Interviewer: The target is a spore coat protein U domain-containing protein from Methylococcaceae: MNRQHLLITLLLTASAWIATPAQAADVMTFPGSICHASDPSQAGKILRSVAGVQNTSSTTAVMVNCPLVRDNHSNFNGTDLVRVYAYRSSSAGATSLQCTLSSRNSDGGSVASNTASYSGIGSTFLTMDVDASTFGGYYVVSCYLPPASSIRGIYLDEVL

The starting binder is a nanobody: QVQLQESGGGLVQAGGSLRLSCAASGSTSSIFDMGWYRQAPGKQRELVAVIMKGLIFYADSVKGRFTISRDNAKNTVYLQMDSLRPEDTAVYYCNALVVEKKAEDYWGQGTQVTVSS

Computed backbone of the complex, before any changes:
Amino acid sequence: MNRQHLLITLLLTASAWIATPAQAADVMTFPGSICHASDPSQAGKILRSVAGVQNTSSTTAVMVNCPLVRDNHSNFNGTDLVRVYAYRSSSAGATSLQCTLSSRNSDGGSVASNTASYSGIGSTFLTMDVDASTFGGYYVVSCYLPPASSIRGIYLDEVL
Amino acid sequence: QVQLQESGGGLVQAGGSLRLSCAASGSTSSIFDMGWYRQAPGKQRELVAVIMKGLIFYADSVKGRFTISRDNAKNTVYLQMDSLRPEDTAVYYCNALVVEKKAEDYWGQGTQVTVSS
């Protein structure tokens, strides 16, 4: 009486775990509350909260500076992109919401800048790019906030 | 050399739904972000929704009612519009941010959405 032995050959395929290197997020996020008044006499018009930064004046525009952190301080080829998520109030009248991205040397000297403007009402993105960063250099976003207008978030993408 | 083609606009009653689609063609590997804007008669173009590297942003007026999504394999962005109101009546434009040497916005031709009361 021949018994059929079912030989189940368990092929242990060594699944080589190809661990892809963890990629750092290429979008860095900053709350608008990192921004501060450029002129200290206007600091009382600026509300910095968990929701961002707001110009609380009903009549006066305020300039704010928003320091950013770079992930790749040696990038000198390609485009770094900044998007500002902002709100322009109907109280702005004829005053545009305007932001400038400044690329600075490590000693604070100017390298390049790019400016975007918004004249509509409500939420928007202001998009600015530079391809003139330097080793150890840094970025600052400066925004002219019309009355009752705000910055909610700032997003830096080092495209290379 | 990116072309954007919107579809899915039309007439709908208040409380209804529409789904907009935007297919991108051409040099699509340079597309960085995609989004939707709208323009009502006599108004400036305004943000509706943007999808930025998986981060999603909505205008306050549409948050909770509209949903943006993107199919990267098809280079297509969608806008699901629920609980539509007459004030949502506008031409809806697809937007793509293209980054090569510079960041540049590309726009579709627009699709009309009309919400009747």

Where do they meet?

Designer: Mostly on target strands. Numbering each chain sequentially, with no antibody scheme, binder Leu47, Val50, Met52, Leu55 and Phe57 cover an aromatic patch of target Tyr85, Phe125 and Tyr155. Binder Asp33 and Asp60 form salt bridges with target Arg83 and Arg152, respectively, while CDR3 reaches target Thr79, Leu81 and Asp129. All structures and outcomes here are computed predictions, unverified by measurement.

Interviewer: Does F32I/L97F raise, lower or preserve binding?

Designer: It sharply lowers predicted binding. Binder Phe32 originally rests on target Val159, and binder Leu97 on target Leu81, Arg83 and Thr127. The variant has no reliable pose. A ring at 97 may fit poorly, but either mutation could be responsible.

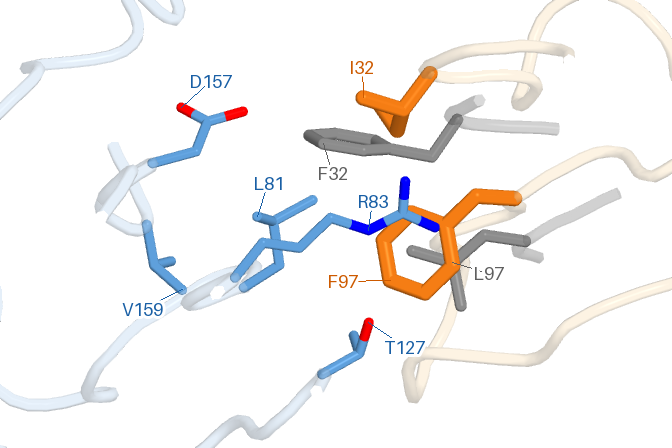
F32I/L97F near target Leu81, Arg83 and Val159, with old side chains gray, new ones orange and target residues blue. These views use one predicted model apiece and draw its polar contacts as dashes; the text counts only contacts that most of the models share.

Interviewer: Does F32Y/M52E impair binding?

Designer: Yes, severely, in the prediction. Binder Met52 lies against target Arg83 and Tyr155. Glutamate might seem to suit the arginine, but partly burying a charge can be costly. Without a credible pose, I cannot separate that from the tyrosine's effect.

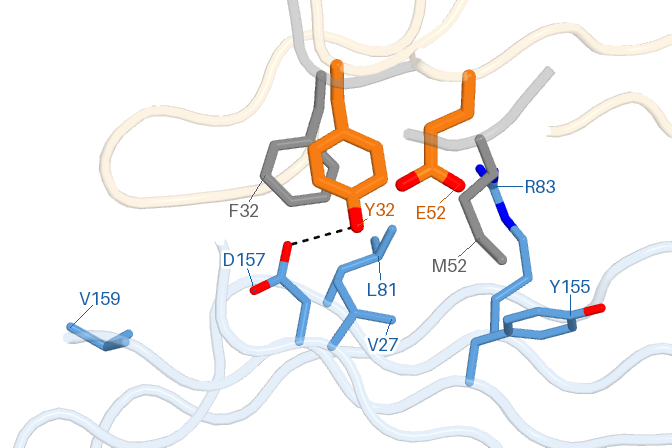
F32Y/M52E beside target Arg83, Tyr155 and Val159.

Interviewer: Hypothetically, would D33Q/E100F make binding worse or better?

Designer: Much worse, as modelled, with no dependable placement. Binder Glu100 only grazes target Thr79, whereas binder Asp33 pairs with target Arg83, so I suspect the loss of that salt bridge.

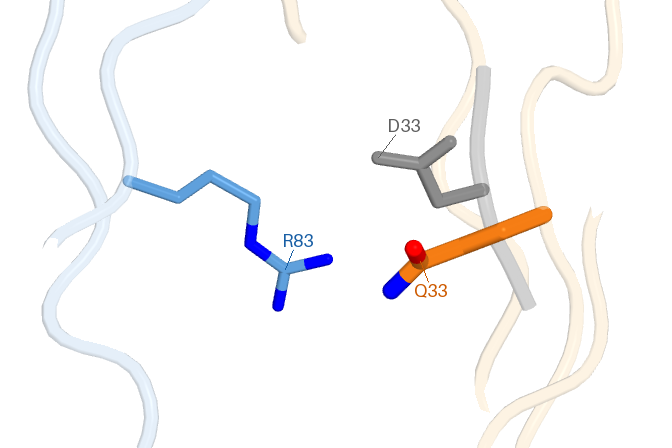
D33Q beside target Arg83.

Interviewer: Relative to the working design, would F32Q/F57Y raise or lower binding?

Designer: A steep fall is expected, and the pose becomes uncertain. Binder Phe57 sits among target Tyr85, Phe125 and Tyr155, where an added hydroxyl may be hard to accommodate. Glutamine at 32 also gives up a hydrophobic ring.

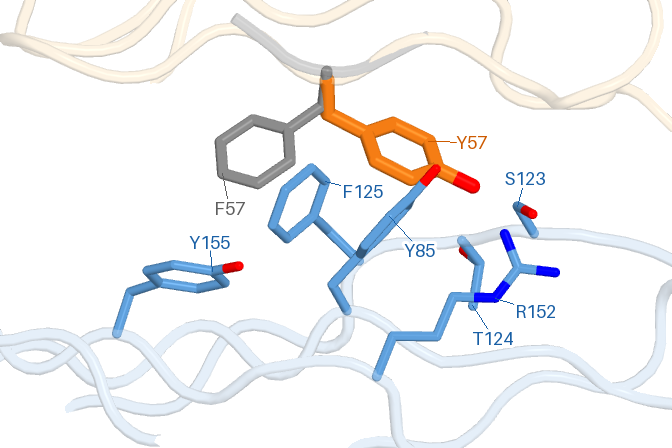
F57Y, overlaid on the working design's pose, among target Tyr85, Phe125 and Tyr155.

Interviewer: F32I/M52L: keep or toss?

Designer: Either; predicted binding is about the same, so the working design stays unchanged. Binder Leu52 retains methionine's contacts and adds target Val27 and Phe125, while binder Ile32 only brushes target Asp157 and Val159. Binder Lys63 also comes near the like-charged target Arg152. Gains and losses may cancel. Isoleucine being tolerated here makes L97F the likelier cause of the earlier drop.

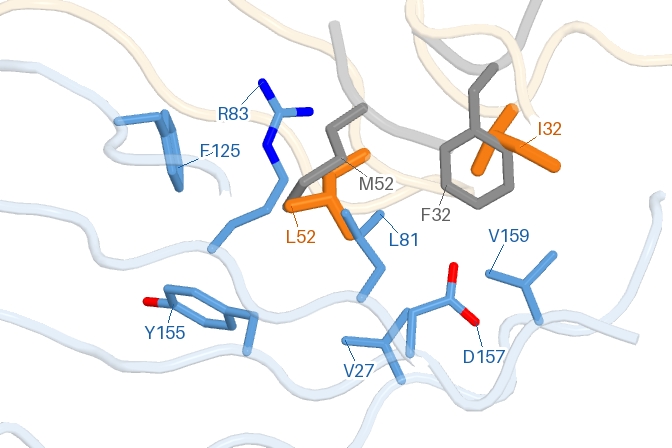
F32I/M52L with target Val27, Arg83, Phe125, Tyr155 and Val159.

Interviewer: Does F57N/K102T leave affinity intact?

Designer: No, computed affinity drops greatly, and no convincing complex forms. Binder Lys102 hardly meets target Thr79 and Asp129, so the likelier cause is replacing binder Phe57 with a small polar residue on the aromatic patch.

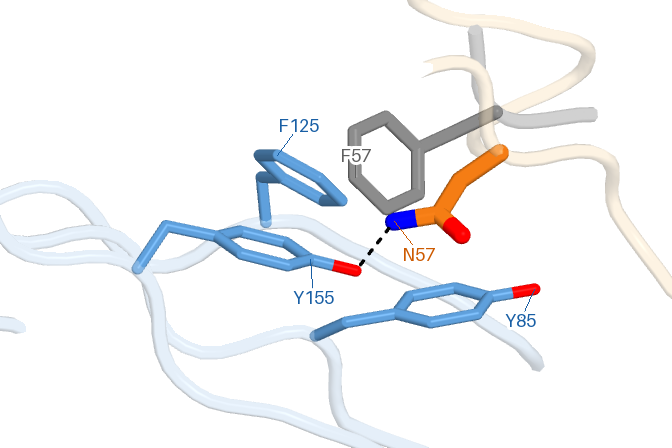
F57N among target Tyr85, Phe125 and Tyr155.

Interviewer: Does M52I/V99A raise, lower or preserve binding?

Designer: It lowers modelled binding heavily, leaving the pose unresolved. Isoleucine branches closer to the backbone than methionine or leucine and may sit awkwardly against target Arg83 and Tyr155. Alanine may also lose binder Val99's contact with target Thr79.

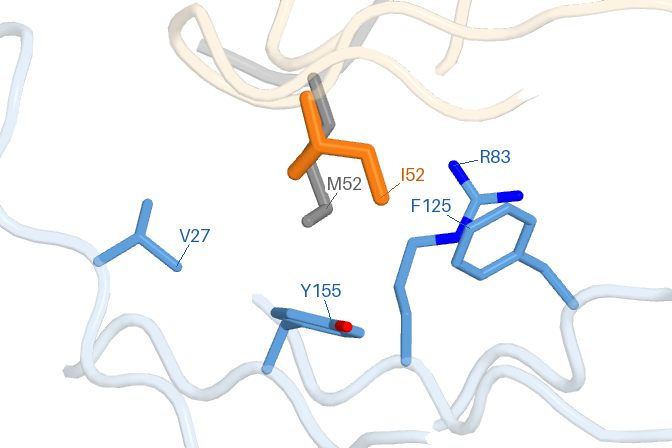
M52I near target Arg83 and Tyr155.

Interviewer: Does F32L/L55E impair binding?

Designer: Yes, a large loss is predicted, with no trustworthy pose. Binder Leu55 leans on target Tyr155, and a carboxylate is probably a poor partner for that ring. Shrinking binder Phe32 could contribute too.

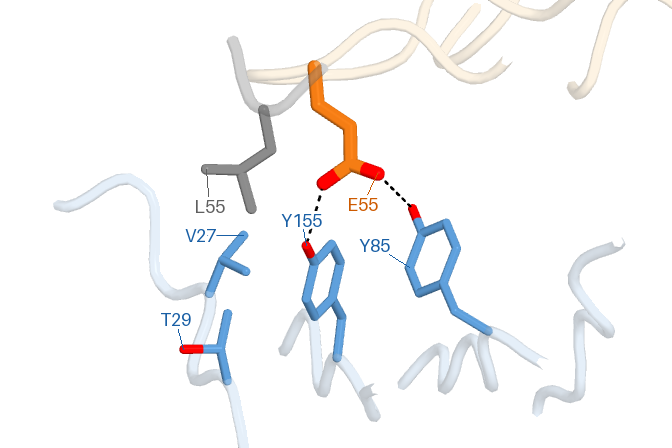
L55E near target Val27 and Tyr155.

Interviewer: Would V99H/A103D make binding worse or better?

Designer: Far worse, by prediction. Binder Ala103 touches target Asp129 and hydrogen-bonds to it through its backbone, so aspartate could bring repulsion. Histidine also adds bulk where binder Val99 meets target Thr79. No clear pose emerges to distinguish these explanations.

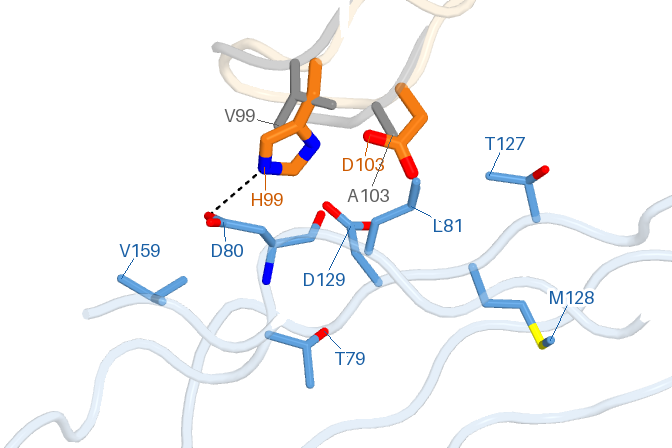
V99H/A103D with target Thr79, Leu81 and Asp129.

Interviewer: Against the working design, would L55M/V99L raise or lower binding?

Designer: It is expected to raise it, and this variant becomes the working design. Binder Met55 keeps target Tyr155 and adds Val27, while binder Leu99 trades target Thr79 for Asp80 and Leu81. Longer hydrophobic side chains seem to reach further across the surface, though neither earns separate credit. The gain comes despite binder Phe32 leaving target Val159 and binder Ala103 losing its hydrogen bond.

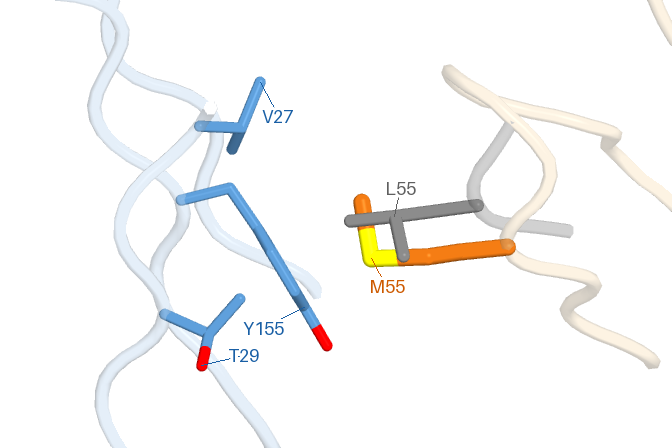
L55M beside target Val27, Thr29 and Tyr155.

Interviewer: D33T/K102R: keep or toss?

Designer: Toss; computed binding worsens greatly. In the working design, binder Asp33 pairs with target Arg83, and binder Lys102 with target Asp131. Threonine merely skims Arg83, and the new arginine finds no stable partner despite keeping the charge. Losing both salt bridges plausibly explains it.

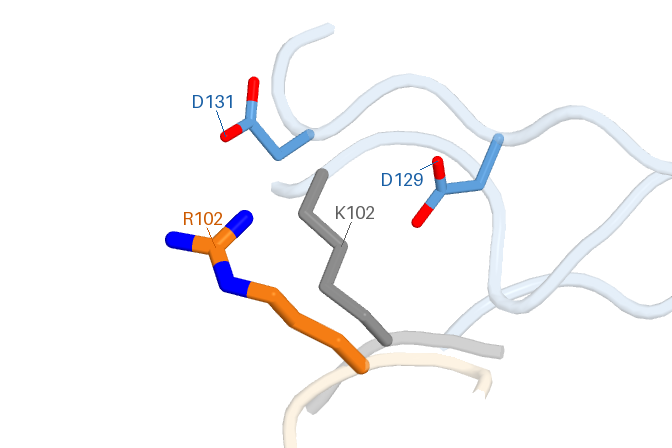
K102R near target Asp129 and Asp131.

Interviewer: Does F32K/L97F leave affinity intact?

Designer: No, predicted affinity plunges, and the binder cannot be placed reliably. In the working design, binder Phe32 lies on target Leu81 and Asp157, and binder Leu97 on target Arg83. Lysine may cover Leu81 poorly, and the ring at 97 is again suspect.

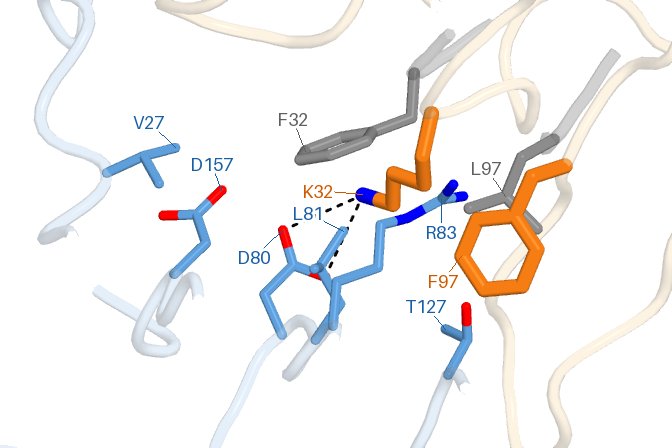
F32K/L97F with target Leu81, Arg83 and Asp157.

Interviewer: Does F32Q/L97Y raise, lower or preserve binding?

Designer: It lowers modelled binding drastically, with no settled pose. The same contacts are at stake: glutamine offers target Leu81 little hydrophobic surface, and tyrosine may crowd target Arg83.

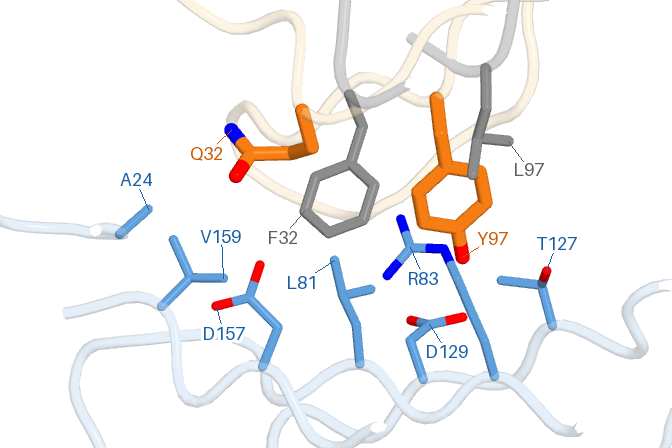
F32Q/L97Y with target Leu81, Arg83, Thr127 and Asp157.

Interviewer: Does F32Y/L97M impair binding?

Designer: No, it improves predicted binding, and both mutations join the working design. Binder Tyr32 keeps the ring against target Leu81 and Asp157 and adds a hydrogen bond to that aspartate. Binder Met97 touches target Leu81 as well as Arg83, perhaps flexing where rings cannot. Their individual shares are unknown.

In the framework, binder Gln44 gains contact with target Ser119, binder Leu47 with target Tyr85, and binder Arg45 makes a backbone hydrogen bond to target Tyr118. Binder Leu99 loses target Asp80. The result also points to M52E as the problem in F32Y/M52E.

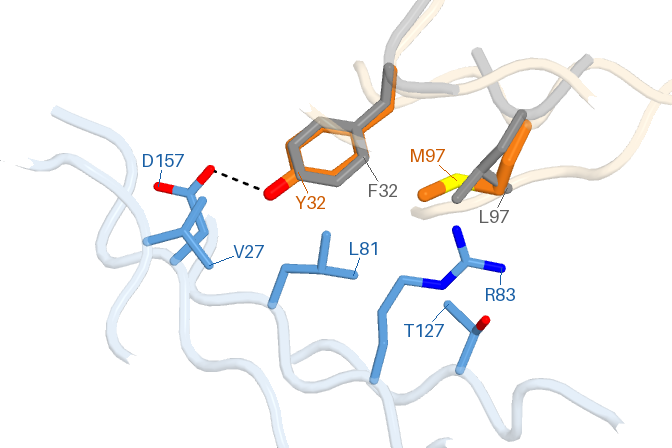
F32Y/L97M with target Leu81, Arg83 and Asp157.

Interviewer: Hypothetically, would D33I/Y58R make binding worse or better?

Designer: Much worse, as computed, and the pose is doubtful. Isoleucine cannot form the salt bridge to target Arg83. Binder Tyr58 bonds to target Tyr85 through its backbone, so that contact says little about arginine's effect.

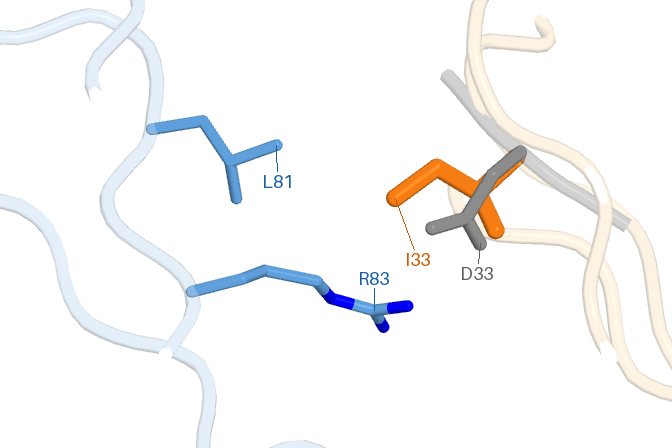
D33I beside target Leu81 and Arg83.

Interviewer: Relative to the working design, would Y32Q/A103D raise or lower binding?

Designer: A large drop is expected, with no firm placement. Glutamine removes the ring lying on target Leu81 and Asp157. Binder Ala103 again has its backbone bond to target Asp129 in the working design, so aspartate could put like charges together.

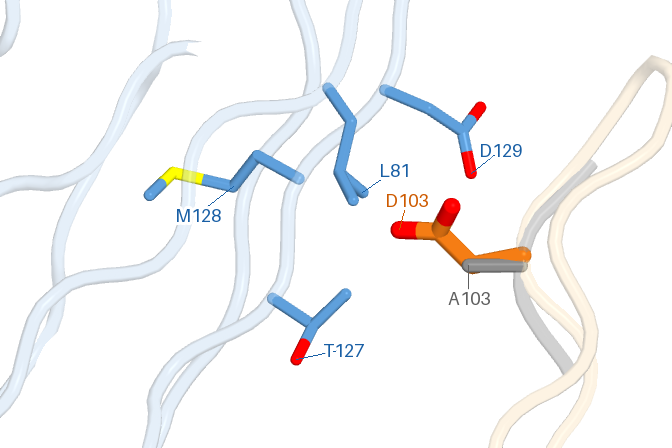
A103D, overlaid on the working design's pose, near target Thr127 and Asp129.

Interviewer: K53V/E100D: keep or toss?

Designer: Toss; predicted binding is far weaker. Binder Val53 touches target Val27 as lysine did, and binder Asp100 loses only a glancing contact with target Thr79. Binder Leu47 leaves target Tyr85, while binder Lys63 moves away from target Arg152. These small changes do not explain so large a drop.

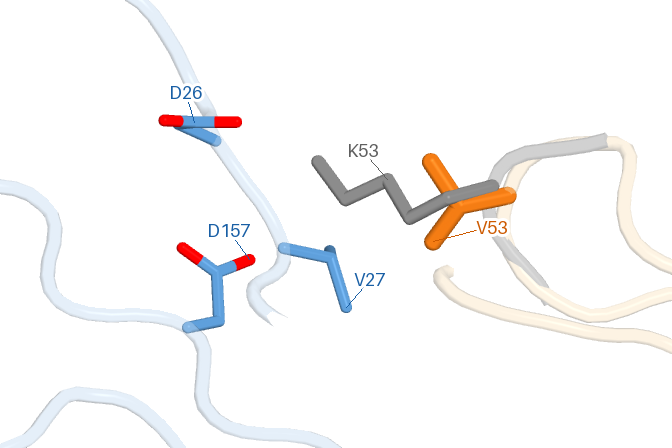
K53V near target Asp26, Val27 and Asp157.

Interviewer: Which design is best overall?

Designer: The one carrying F32Y/L55M/L97M/V99L, which has a confidently modelled interface and is predicted to bind far better than the start: QVQLQESGGGLVQAGGSLRLSCAASGSTSSIYDMGWYRQAPGKQRELVAVIMKGMIFYADSVKGRFTISRDNAKNTVYLQMDSLRPEDTAVYYCNAMVLEKKAEDYWGQGTQVTVSS

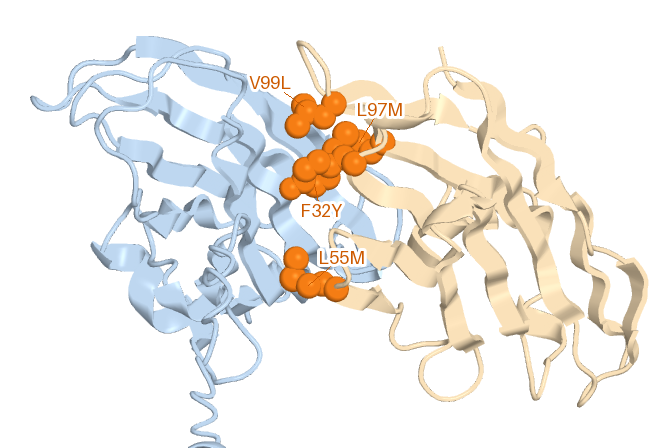
The final complex, with the target pale blue, the binder pale orange and side chains that differ from the start as orange spheres.

Interviewer: What does this target want from a binder?

Designer: The predictions favor hydrophobic cover for target Tyr85, Phe125 and Tyr155, supplied by binder Leu47, Val50, Met55, Phe57 and methionine or leucine at 52. Around target Leu81, they favor binder Met97, Leu99 and Tyr32, which also hydrogen-bonds to target Asp157. They favor keeping binder Asp33 opposite target Arg83. The best model also retains binder Asp60 against target Arg152, and backbone bonds from binder positions 45, 47, 58, 101 and 103.

They disfavor variants that neutralize binder Asp33, replace Phe57, put rings at 97, put glutamine or lysine at 32, or add acids at 52, 55 or 103. Because the mutations all come in pairs, each single-position preference remains an inference.